Fitting a minibinder to a loop and helix site on a DinB family protein

This site asked a binder to handle two kinds of surface at once. A target loop from Phe34 to Trp40 offered nonpolar side chains and exposed backbone, while a neighboring helix mixed Phe147 and small alanines with histidines, lysines and a glutamate. The problem was to cover the greasy patches without stranding the polar groups among them.

The target was a DinB family protein from Planctomycetota: MTDMDRNLIDLYEDGGRKLVKAIDGLTEADRVSFPVPGTWSINQLVAHLTDCDLVFSDRMKRVIAEEKPTLTGFDESKWVEGLHYQSQSAPDLVALFDLNRRVMTNVLRLLPPEAFARTGTHTDKGVQTVEDILRYAVNHLDHHLKFLYAKREALGKLMW

The starting binder had 64 residues: VKFAIFSDNSEETLKFQKLYIRYKKNEITLDEIVKEFDDSFFDKMKNLDSGSDAFFKLLLKAKQ

Backbone model:
Amino acid sequence: MTDMDRNLIDLYEDGGRKLVKAIDGLTEADRVSFPVPGTWSINQLVAHLTDCDLVFSDRMKRVIAEEKPTLTGFDESKWVEGLHYQSQSAPDLVALFDLNRRVMTNVLRLLPPEAFARTGTHTDKGVQTVEDILRYAVNHLDHHLKFLYAKREALGKLMW
Amino acid sequence: VKFAIFSDNSEETLKFQKLYIRYKKNEITLDEIVKEFDDSFFDKMKNLDSGSDAFFKLLLKAKQ
């Protein structure tokens, strides 16, 4: 396992704790409010993060276990509305995110080094390696956490 | 208002969130927010309806 892959896996695993902590101290009313007009609620954002993480781990599993699988995308806005993100349980969602990260981390740590270079083809983005998907999952969480923290600040409920 | 106008993924939306927070703290004015964005940002607001957040109506008025 390369030092880069080990670092990505460590960051990936730590993401579960970060998301659980990110909603700490918020009431249900806080999570379903819209503190920044025209943007998602914290509830919708957490649901988006969790569903994306399930999609990312499914893609990695397919690339690891299958031969050059086809990977598909989805429409975020259709999922937010069609899957009723505003009505979901954020505590359940962050617990699922954390558990998904822990289970997938165990798979990733058992891989031989060459497995991180295995490929699948995303219908819109083209060829992706296991390492590409892992890196994107790490960056995707960290990016959206900035939006979550801004919503906490708008509520007057920064963690710091 | 329940409809998202912005992508909660873009750097432009993150910028808007931070400026909105400063406005709510009385650190900047609506005119100062208007100066931070180009016409394409404001084009997203041209189809506001009666359920749209009052802040956007104020922001468009300040742009004029």

Every structure and outcome here was computed, and none was measured in a laboratory. Each variant carried several binder edits and was compared with the parent, the best design up to that point.

The first variant changed phenylalanine 6 to leucine, lysine 44 to glutamate and lysine 61 to glutamate. Binder Phe6 had packed against target Gly38 and shared a backbone hydrogen bond with it, while neither lysine had a steady partner. The combination was predicted to weaken binding and was dropped. Leu6 kept the bond and leaned on target Thr39, so the contacts offered no clear explanation.

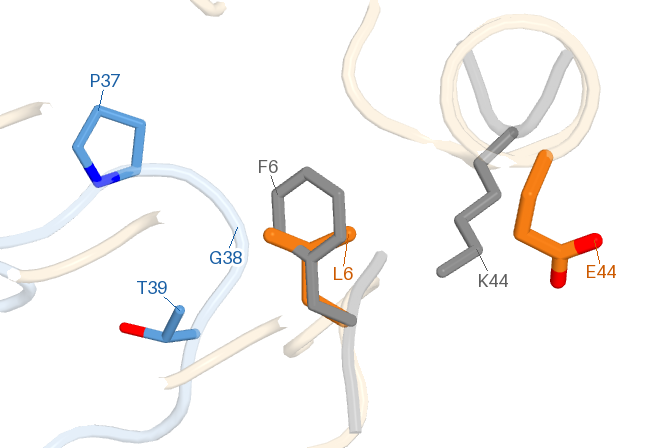
Phenylalanine 6 to leucine and lysine 44 to glutamate are shown with target Pro37, Gly38 and Thr39, with old side chains gray, new ones orange and target residues blue. Throughout, dashed lines are the polar contacts of just the one model drawn; the discussion ignores those that don't recur across predictions.

Next came asparagine 9 to phenylalanine, glutamate 11 to glutamine and phenylalanine 56 to tryptophan. On the target, these residues had respectively hydrogen-bonded to His143, grazed it, and covered Pro37 and Gly38. The predicted result was a greatly destabilized complex. Phe9 reached target Tyr136 and His140 but could not make the side-chain hydrogen bond, and binder Phe6 lost its bond to target Gly38. The extra aromatic contact probably did not repay those losses.

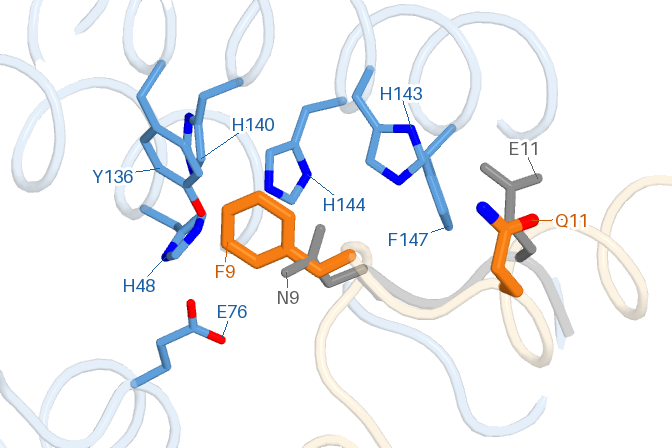
Asparagine 9 to phenylalanine and glutamate 11 to glutamine are shown near target His140, His143 and His144.

Another variant combined lysine 2 to leucine, alanine 4 to proline and isoleucine 5 to serine. Of these, only Ile5 had been firmly engaged, through packing and a backbone hydrogen bond at target Gly38. Binding was predicted to weaken. Ser5 merely brushed that glycine and Pro4 had no steady contact, suggesting that the binder's opening loop had loosened.

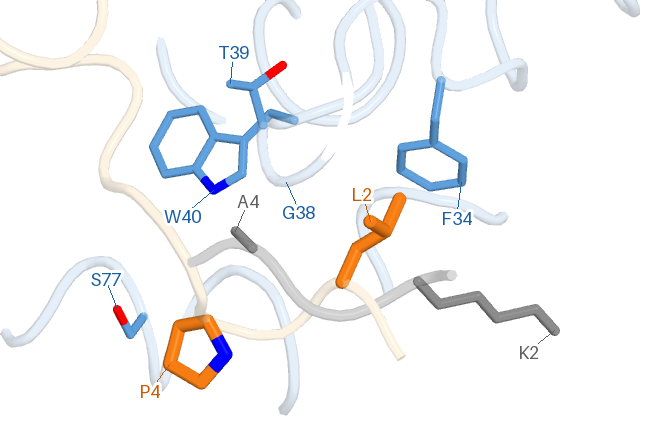
Lysine 2 to leucine and alanine 4 to proline are shown near target Phe34, Gly38, Thr39 and Trp40.

In the binder's first helix, glutamine 17 to asparagine was paired with lysine 25 to leucine. Gln17 had touched target Val36 and Ala150 and hydrogen-bonded to Lys151, while binder Lys25 had formed a salt bridge with target Glu153. The pair was predicted to destabilize the complex severely, and no reliable binding mode emerged. A shorter, still polar side chain at 17 may have filled its space poorly just as the salt bridge was removed.

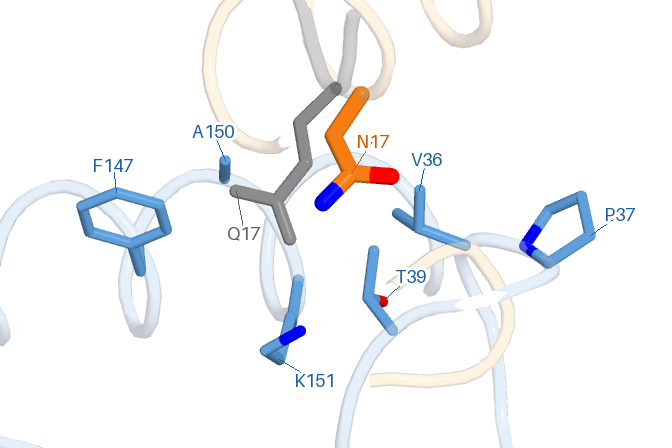
Glutamine 17 to asparagine is laid onto the parent's pose near target Val36, Ala150 and Lys151.

Lysine 2 to glutamate, alanine 4 to arginine and isoleucine 21 to leucine followed. Lys2 had been free, Ala4 had skimmed the target loop, and Ile21 had rested on target Ala150, Glu153 and Ala154. Weaker binding was predicted. Yet Leu21 kept those partners, Glu2 met target Phe34, and Arg4 hydrogen-bonded to target Ser77. The contacts did not account for the decline.

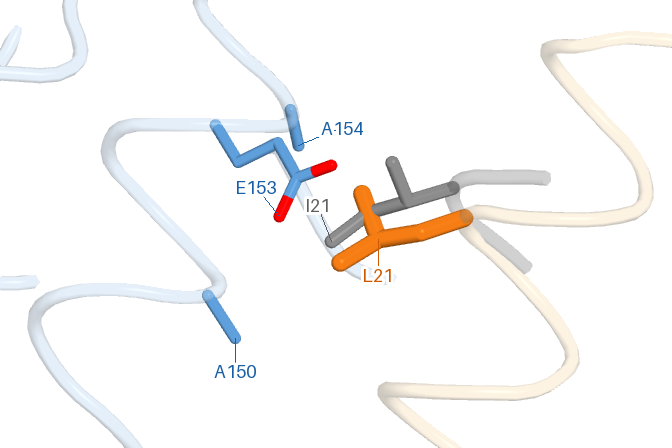
Isoleucine 21 to leucine is shown with target Ala150, Glu153 and Ala154.

Valine 1 to glycine, at a terminus with no steady contact, was tried with lysine 25 to glutamate, at the salt bridge to target Glu153. This variant was predicted to destabilize the complex. Neither new residue engaged the target, and the likelier cause was the charge reversal, which replaced an attraction with two nearby acids.

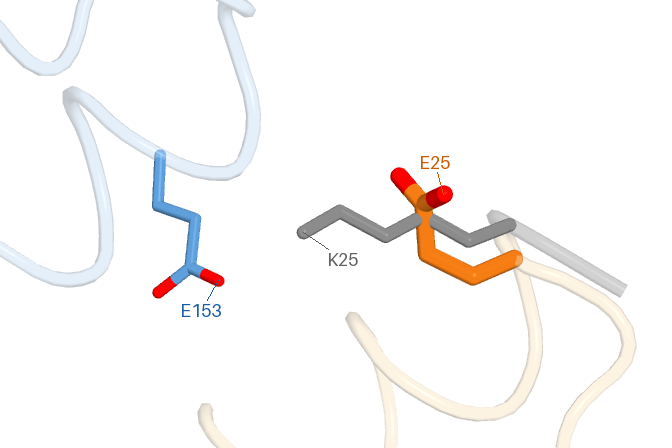
Lysine 25 to glutamate is shown with target Glu153.

Aspartate 8 to proline came with glutamine 17 to phenylalanine. Binder Asp8 had hydrogen-bonded to the target's Trp40 backbone and His144 and formed a salt bridge with Lys151, which binder Gln17 also contacted. Predicted binding weakened sharply, leaving no dependable docked structure. Proline has neither a carboxylate nor a backbone NH and probably dismantled that network, although the bulky ring at 17 could also have interfered.

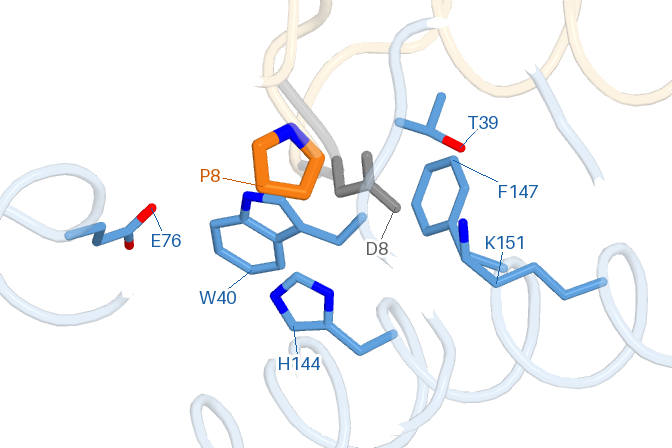
Aspartate 8 to proline is shown near target Trp40, His144, Phe147 and Lys151.

The next variant changed isoleucine 5 to phenylalanine and glutamine 17 to isoleucine. The old residues had touched target Gly38 at position 5, and Val36, Ala150 and Lys151 at position 17. It was predicted to strengthen binding and became the parent. Phe5 kept the backbone bond, while Ile17 gave up a hydrogen bond and packed among target Val36, Thr39, Phe147 and Lys151. Binder Glu11 also gained a salt bridge to target Lys146. A branched hydrocarbon plausibly suited the largely nonpolar gap between loop and helix, though neither edit was tested alone.

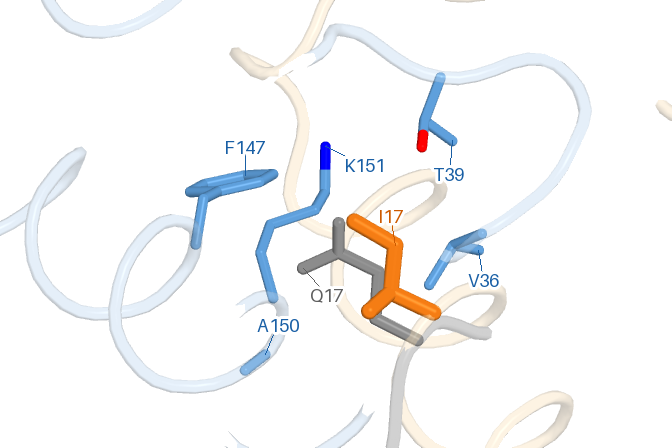
Glutamine 17 to isoleucine is shown with target Val36, Thr39, Phe147 and Lys151.

On this parent, tyrosine 20 to isoleucine, lysine 25 to arginine and phenylalanine 56 to leucine were combined. Both aromatic residues had lain against target Pro37, and the lysine had paired with target Glu153. The complex was predicted to be far less stable, with no trustworthy placement of the binder. Rings stack well on proline, so removing two together may have uncovered it.

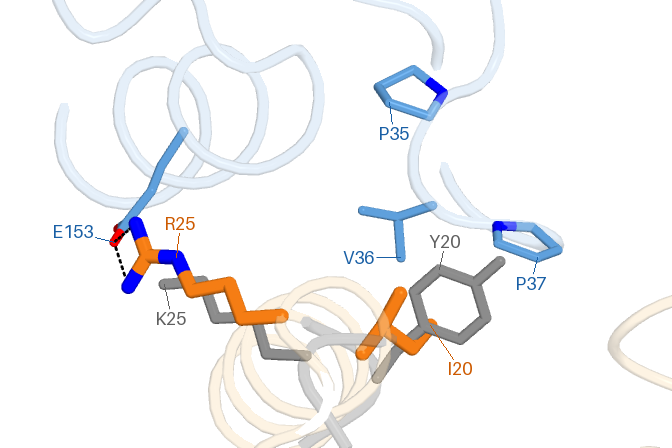
Tyrosine 20 to isoleucine and lysine 25 to arginine are shown near target Val36, Pro37 and Glu153.

Serine 7 to alanine, tyrosine 20 to phenylalanine and aspartate 53 to glutamate came next. Ser7 had touched target Trp40 and hydrogen-bonded to Glu76, and the other two had contacted target Pro37. Predicted binding was essentially unchanged, and the parent stayed. Ala7 lost the hydrogen bond, but Phe20 and Glu53 kept their partners, suggesting that neither hydroxyl was essential.

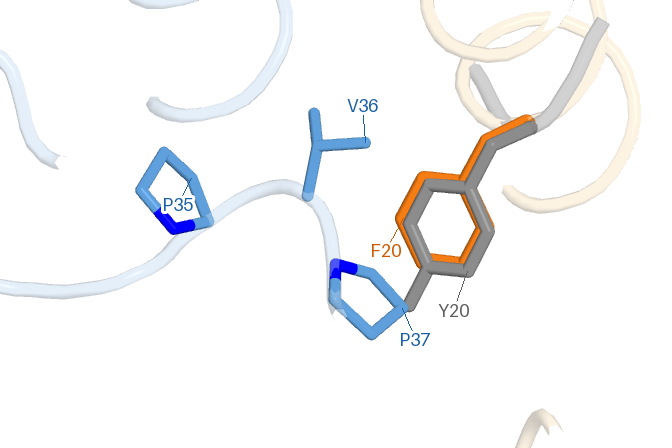
Tyrosine 20 to phenylalanine is shown with target Pro35, Val36 and Pro37.

Asparagine 9 to phenylalanine was then paired with phenylalanine 56 to valine. In this parent, Asn9 had hydrogen-bonded to target Glu76 and His143, and Phe56 had covered target Pro37 and Gly38. The edits were predicted to weaken binding greatly. The binder shifted, neither new residue held a contact, and binder Asp8 lost its bond to the target's Trp40 backbone. A large ring again seemed ill suited to the polar surroundings of position 9.

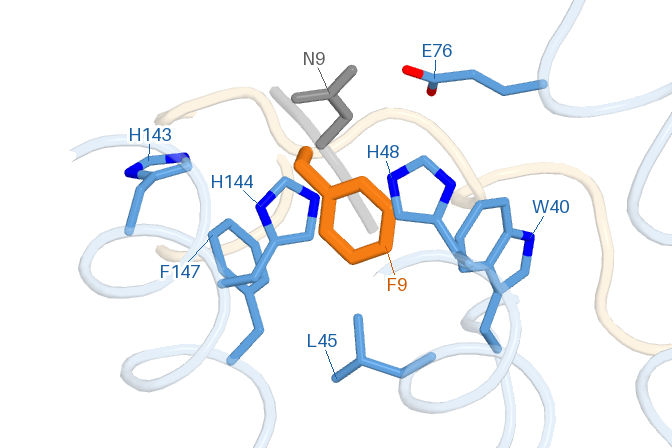
Asparagine 9 to phenylalanine is shown near target Glu76, His143 and His144.

Three helix edits followed: glutamate 11 to aspartate, leucine 14 to arginine and isoleucine 17 to valine. Glu11 had paired with target Lys146, Leu14 had covered target Lys146 and Phe147, and Ile17 had spanned the target's loop and helix. A large destabilization was predicted. The salt bridge vanished, and Arg14 and Val17 touched only target Phe147. The shortened side chains probably lacked reach, and the arginine brought positive charge near a lysine.

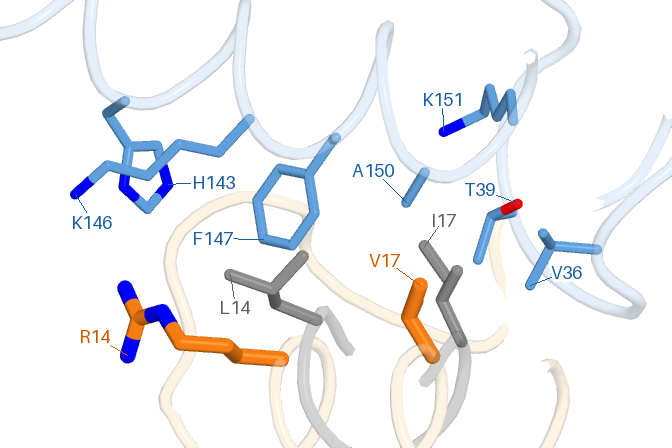
Isoleucine 17 to valine and leucine 14 to arginine are shown near target Val36, Lys146 and Phe147.

Another variant carried phenylalanine 6 to leucine, serine 7 to proline and threonine 13 to valine. On the target, Phe6 had contacted Gly38 and Thr39, Ser7 had contacted Trp40 and Glu76, and Thr13 had touched Phe147. These edits were predicted to stabilize the complex and were carried forward. Leu6 kept its backbone bond, Pro7 rested on target Trp40, and Val13 stayed on target Phe147. Proline may have stiffened the binder loop, and valine offered the aromatic ring a methyl in place of a hydroxyl. Leu6 had also appeared in a weaker variant, so its own contribution was uncertain.

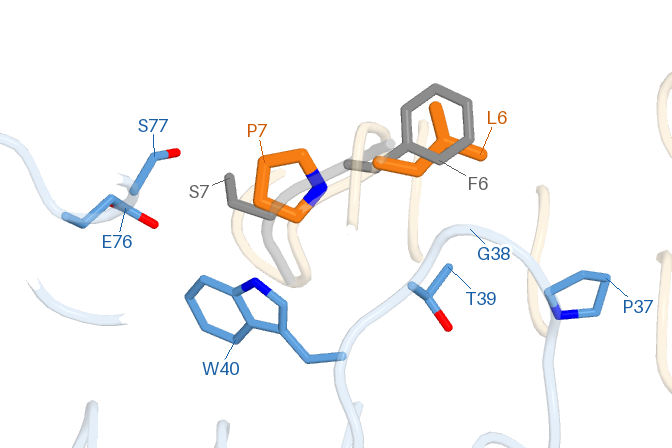
Phenylalanine 6 to leucine and serine 7 to proline are shown near target Gly38, Thr39, Trp40 and Glu76.

Aspartate 8 to glutamine and glutamate 11 to tyrosine altered the residues paired with target Lys151 and Lys146, respectively. Binding was predicted to become much weaker. Gln8 hydrogen-bonded to the target loop backbone and Tyr11 touched target His143, but both salt bridges were gone. Neutral side chains apparently served these lysines poorly.

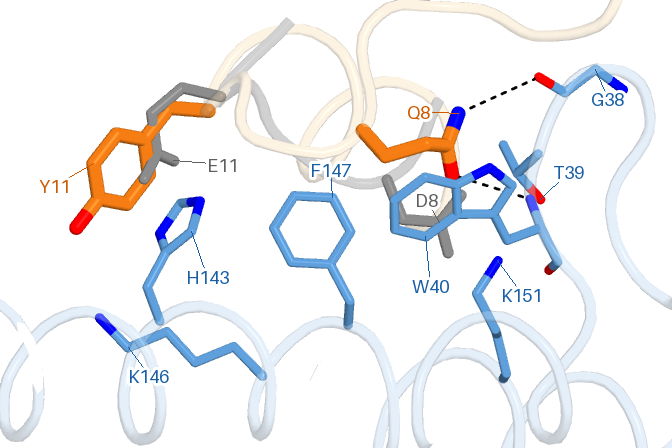
Aspartate 8 to glutamine and glutamate 11 to tyrosine are shown near target Trp40, His143, Lys146 and Lys151.

Isoleucine 21 to valine was combined with phenylalanine 55 to tyrosine and phenylalanine 56 to lysine. Ile21 had covered target Ala150, Glu153 and Ala154, and both rings had touched target Pro37. The prediction was a less stable complex. Tyr55 held on, but Val21 no longer reached target Ala150 and Lys56 made no steady contact. Thinner nonpolar coverage was the likely cost.

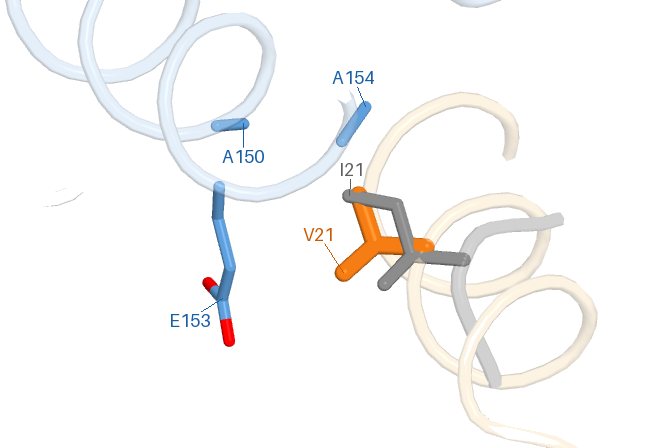
Isoleucine 21 to valine is shown with target Ala150, Glu153 and Ala154.

Lysine 2 to valine, aspartate 8 to tryptophan and phenylalanine 55 to isoleucine were made together. These residues had contacted, in order, target Phe34, the network around Trp40 and Lys151, and Pro37. The variant was predicted to weaken binding drastically and had no credible bound arrangement. A bulky, uncharged indole probably could not stand in for the aspartate, though the other edits may have contributed.

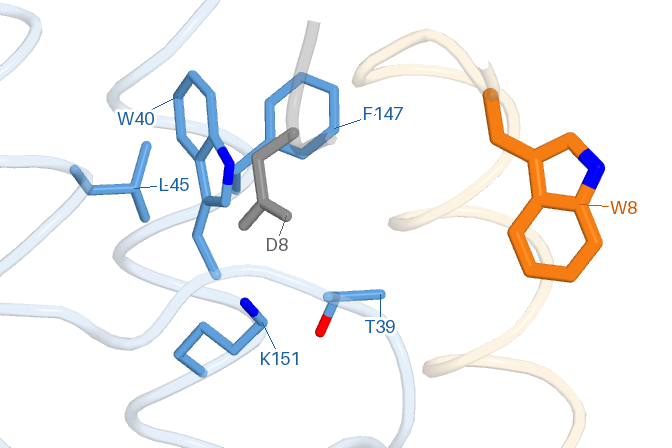
Aspartate 8 to tryptophan is laid onto the parent's pose near target Trp40, Phe147 and Lys151.

The next edits were phenylalanine 16 to tyrosine, serine 52 to threonine and phenylalanine 56 to isoleucine. Phe16 had packed against target Val36 and Thr39, Ser52 had been free, and Phe56 had covered target Pro37 and Gly38. Stronger binding was predicted, making this the new parent. Tyr16 kept its packing and added a hydrogen bond to the target's Pro37 backbone, a plausible source of the gain. Thr52 remained free, and Ile56 still touched that proline. Binder Phe5 traded its backbone bond for packing on target Phe34 and Thr39.

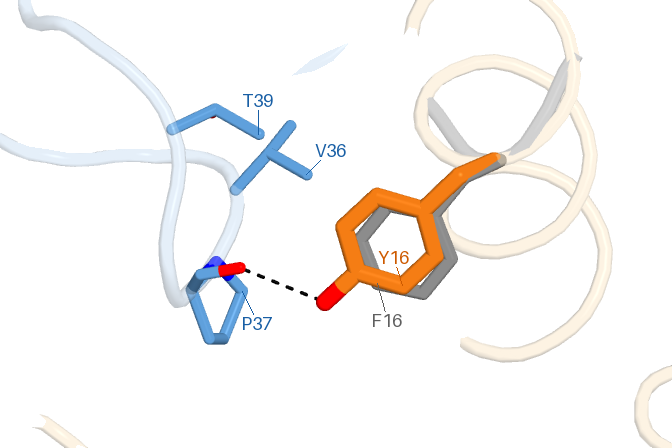
Phenylalanine 16 to tyrosine is shown with target Val36, Pro37 and Thr39.

Aspartate 38 to serine and lysine 63 to alanine changed binder residues with no steady target partner. They were predicted to destabilize the complex and were discarded. Both positions stayed out of contact, while binder Ala4 lost target Glu81 and binder Ile17 lost target Lys151. The contacts did not reveal how the effect arose.

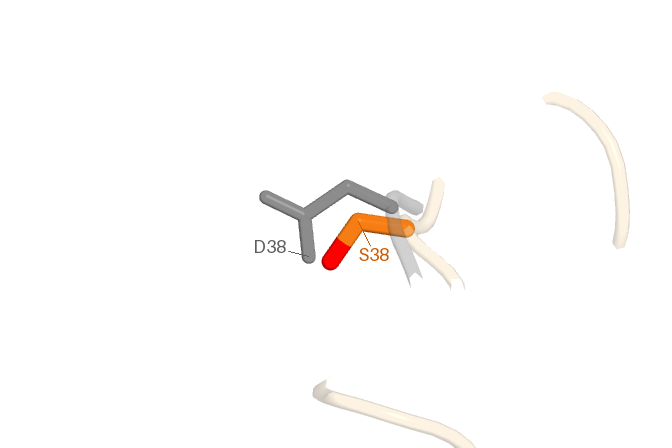
Aspartate 38 to serine is shown, with no target residue close enough to be drawn.

Asparagine 26 to glycine, aspartate 31 to lysine and serine 50 to alanine were also tried. Only Ser50 had approached the target, grazing Gly38. Predicted stability stayed about the same, and the parent was retained. None of the new residues made steady contact, consistent with tolerant positions outside the interface.

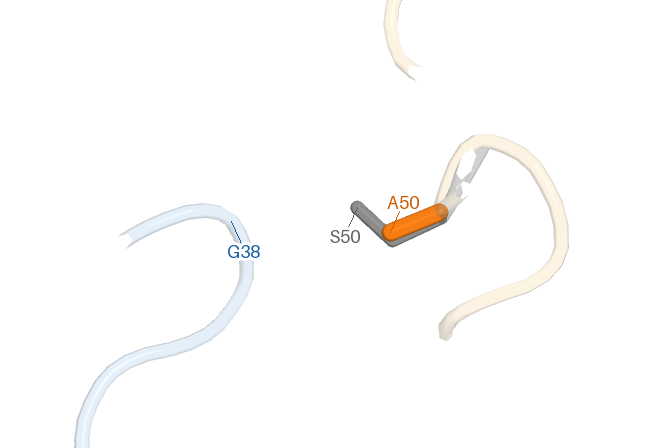
Serine 50 to alanine is shown with target Gly38.

The best design overall therefore carried Phe5, Leu6, Pro7, Val13, Tyr16, Ile17, Thr52 and Ile56. It had a confidently modelled interface and was predicted to bind far more strongly than the start.

Its sequence was: VKFAFLPDNSEEVLKYIKLYIRYKKNEITLDEIVKEFDDSFFDKMKNLDSGTDAFIKLLLKAKQ

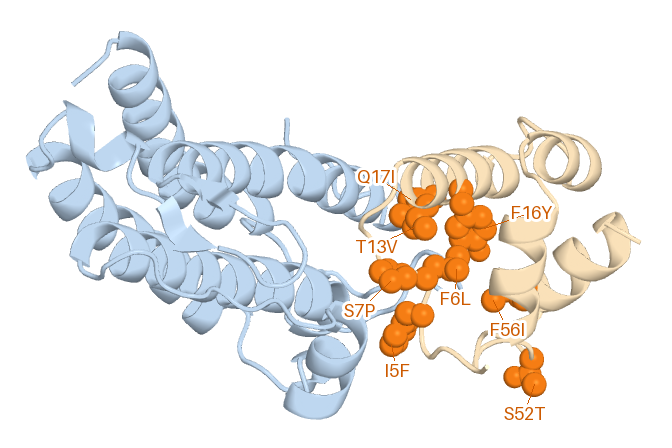
The final complex is shown with the target pale blue, the binder pale orange and side chains that differ from the start as orange spheres.

The predictions favored a compact polar anchor surrounded by fitted nonpolar packing, though grouped edits left individual contributions uncertain. The anchor was binder Asp8, linking target Trp40, His144 and Lys151, together with binder Asn9 between target Glu76 and His143. Every variant that replaced either was predicted to bind much more weakly. Binder Glu11 and Lys25 supplied complementary charges for target Lys146 and Glu153.

Around the anchor, the predictions favored nonpolar binder residues at 13, 14 and 17 over target Phe147, with isoleucine at 17 bridging to Val36 and isoleucine at 21 covering the target's alanines. The target loop was best served by binder rings at 5, 16, 20 and 55, a hydroxyl at 16, a backbone hydrogen bond from 6, proline at 7 and a sizeable nonpolar residue at 56. They argued against bulky rings at 8 or 9, removing or reversing the paired charges, shortening the isoleucines at 17 and 21, and putting positive charge at 14 or 56.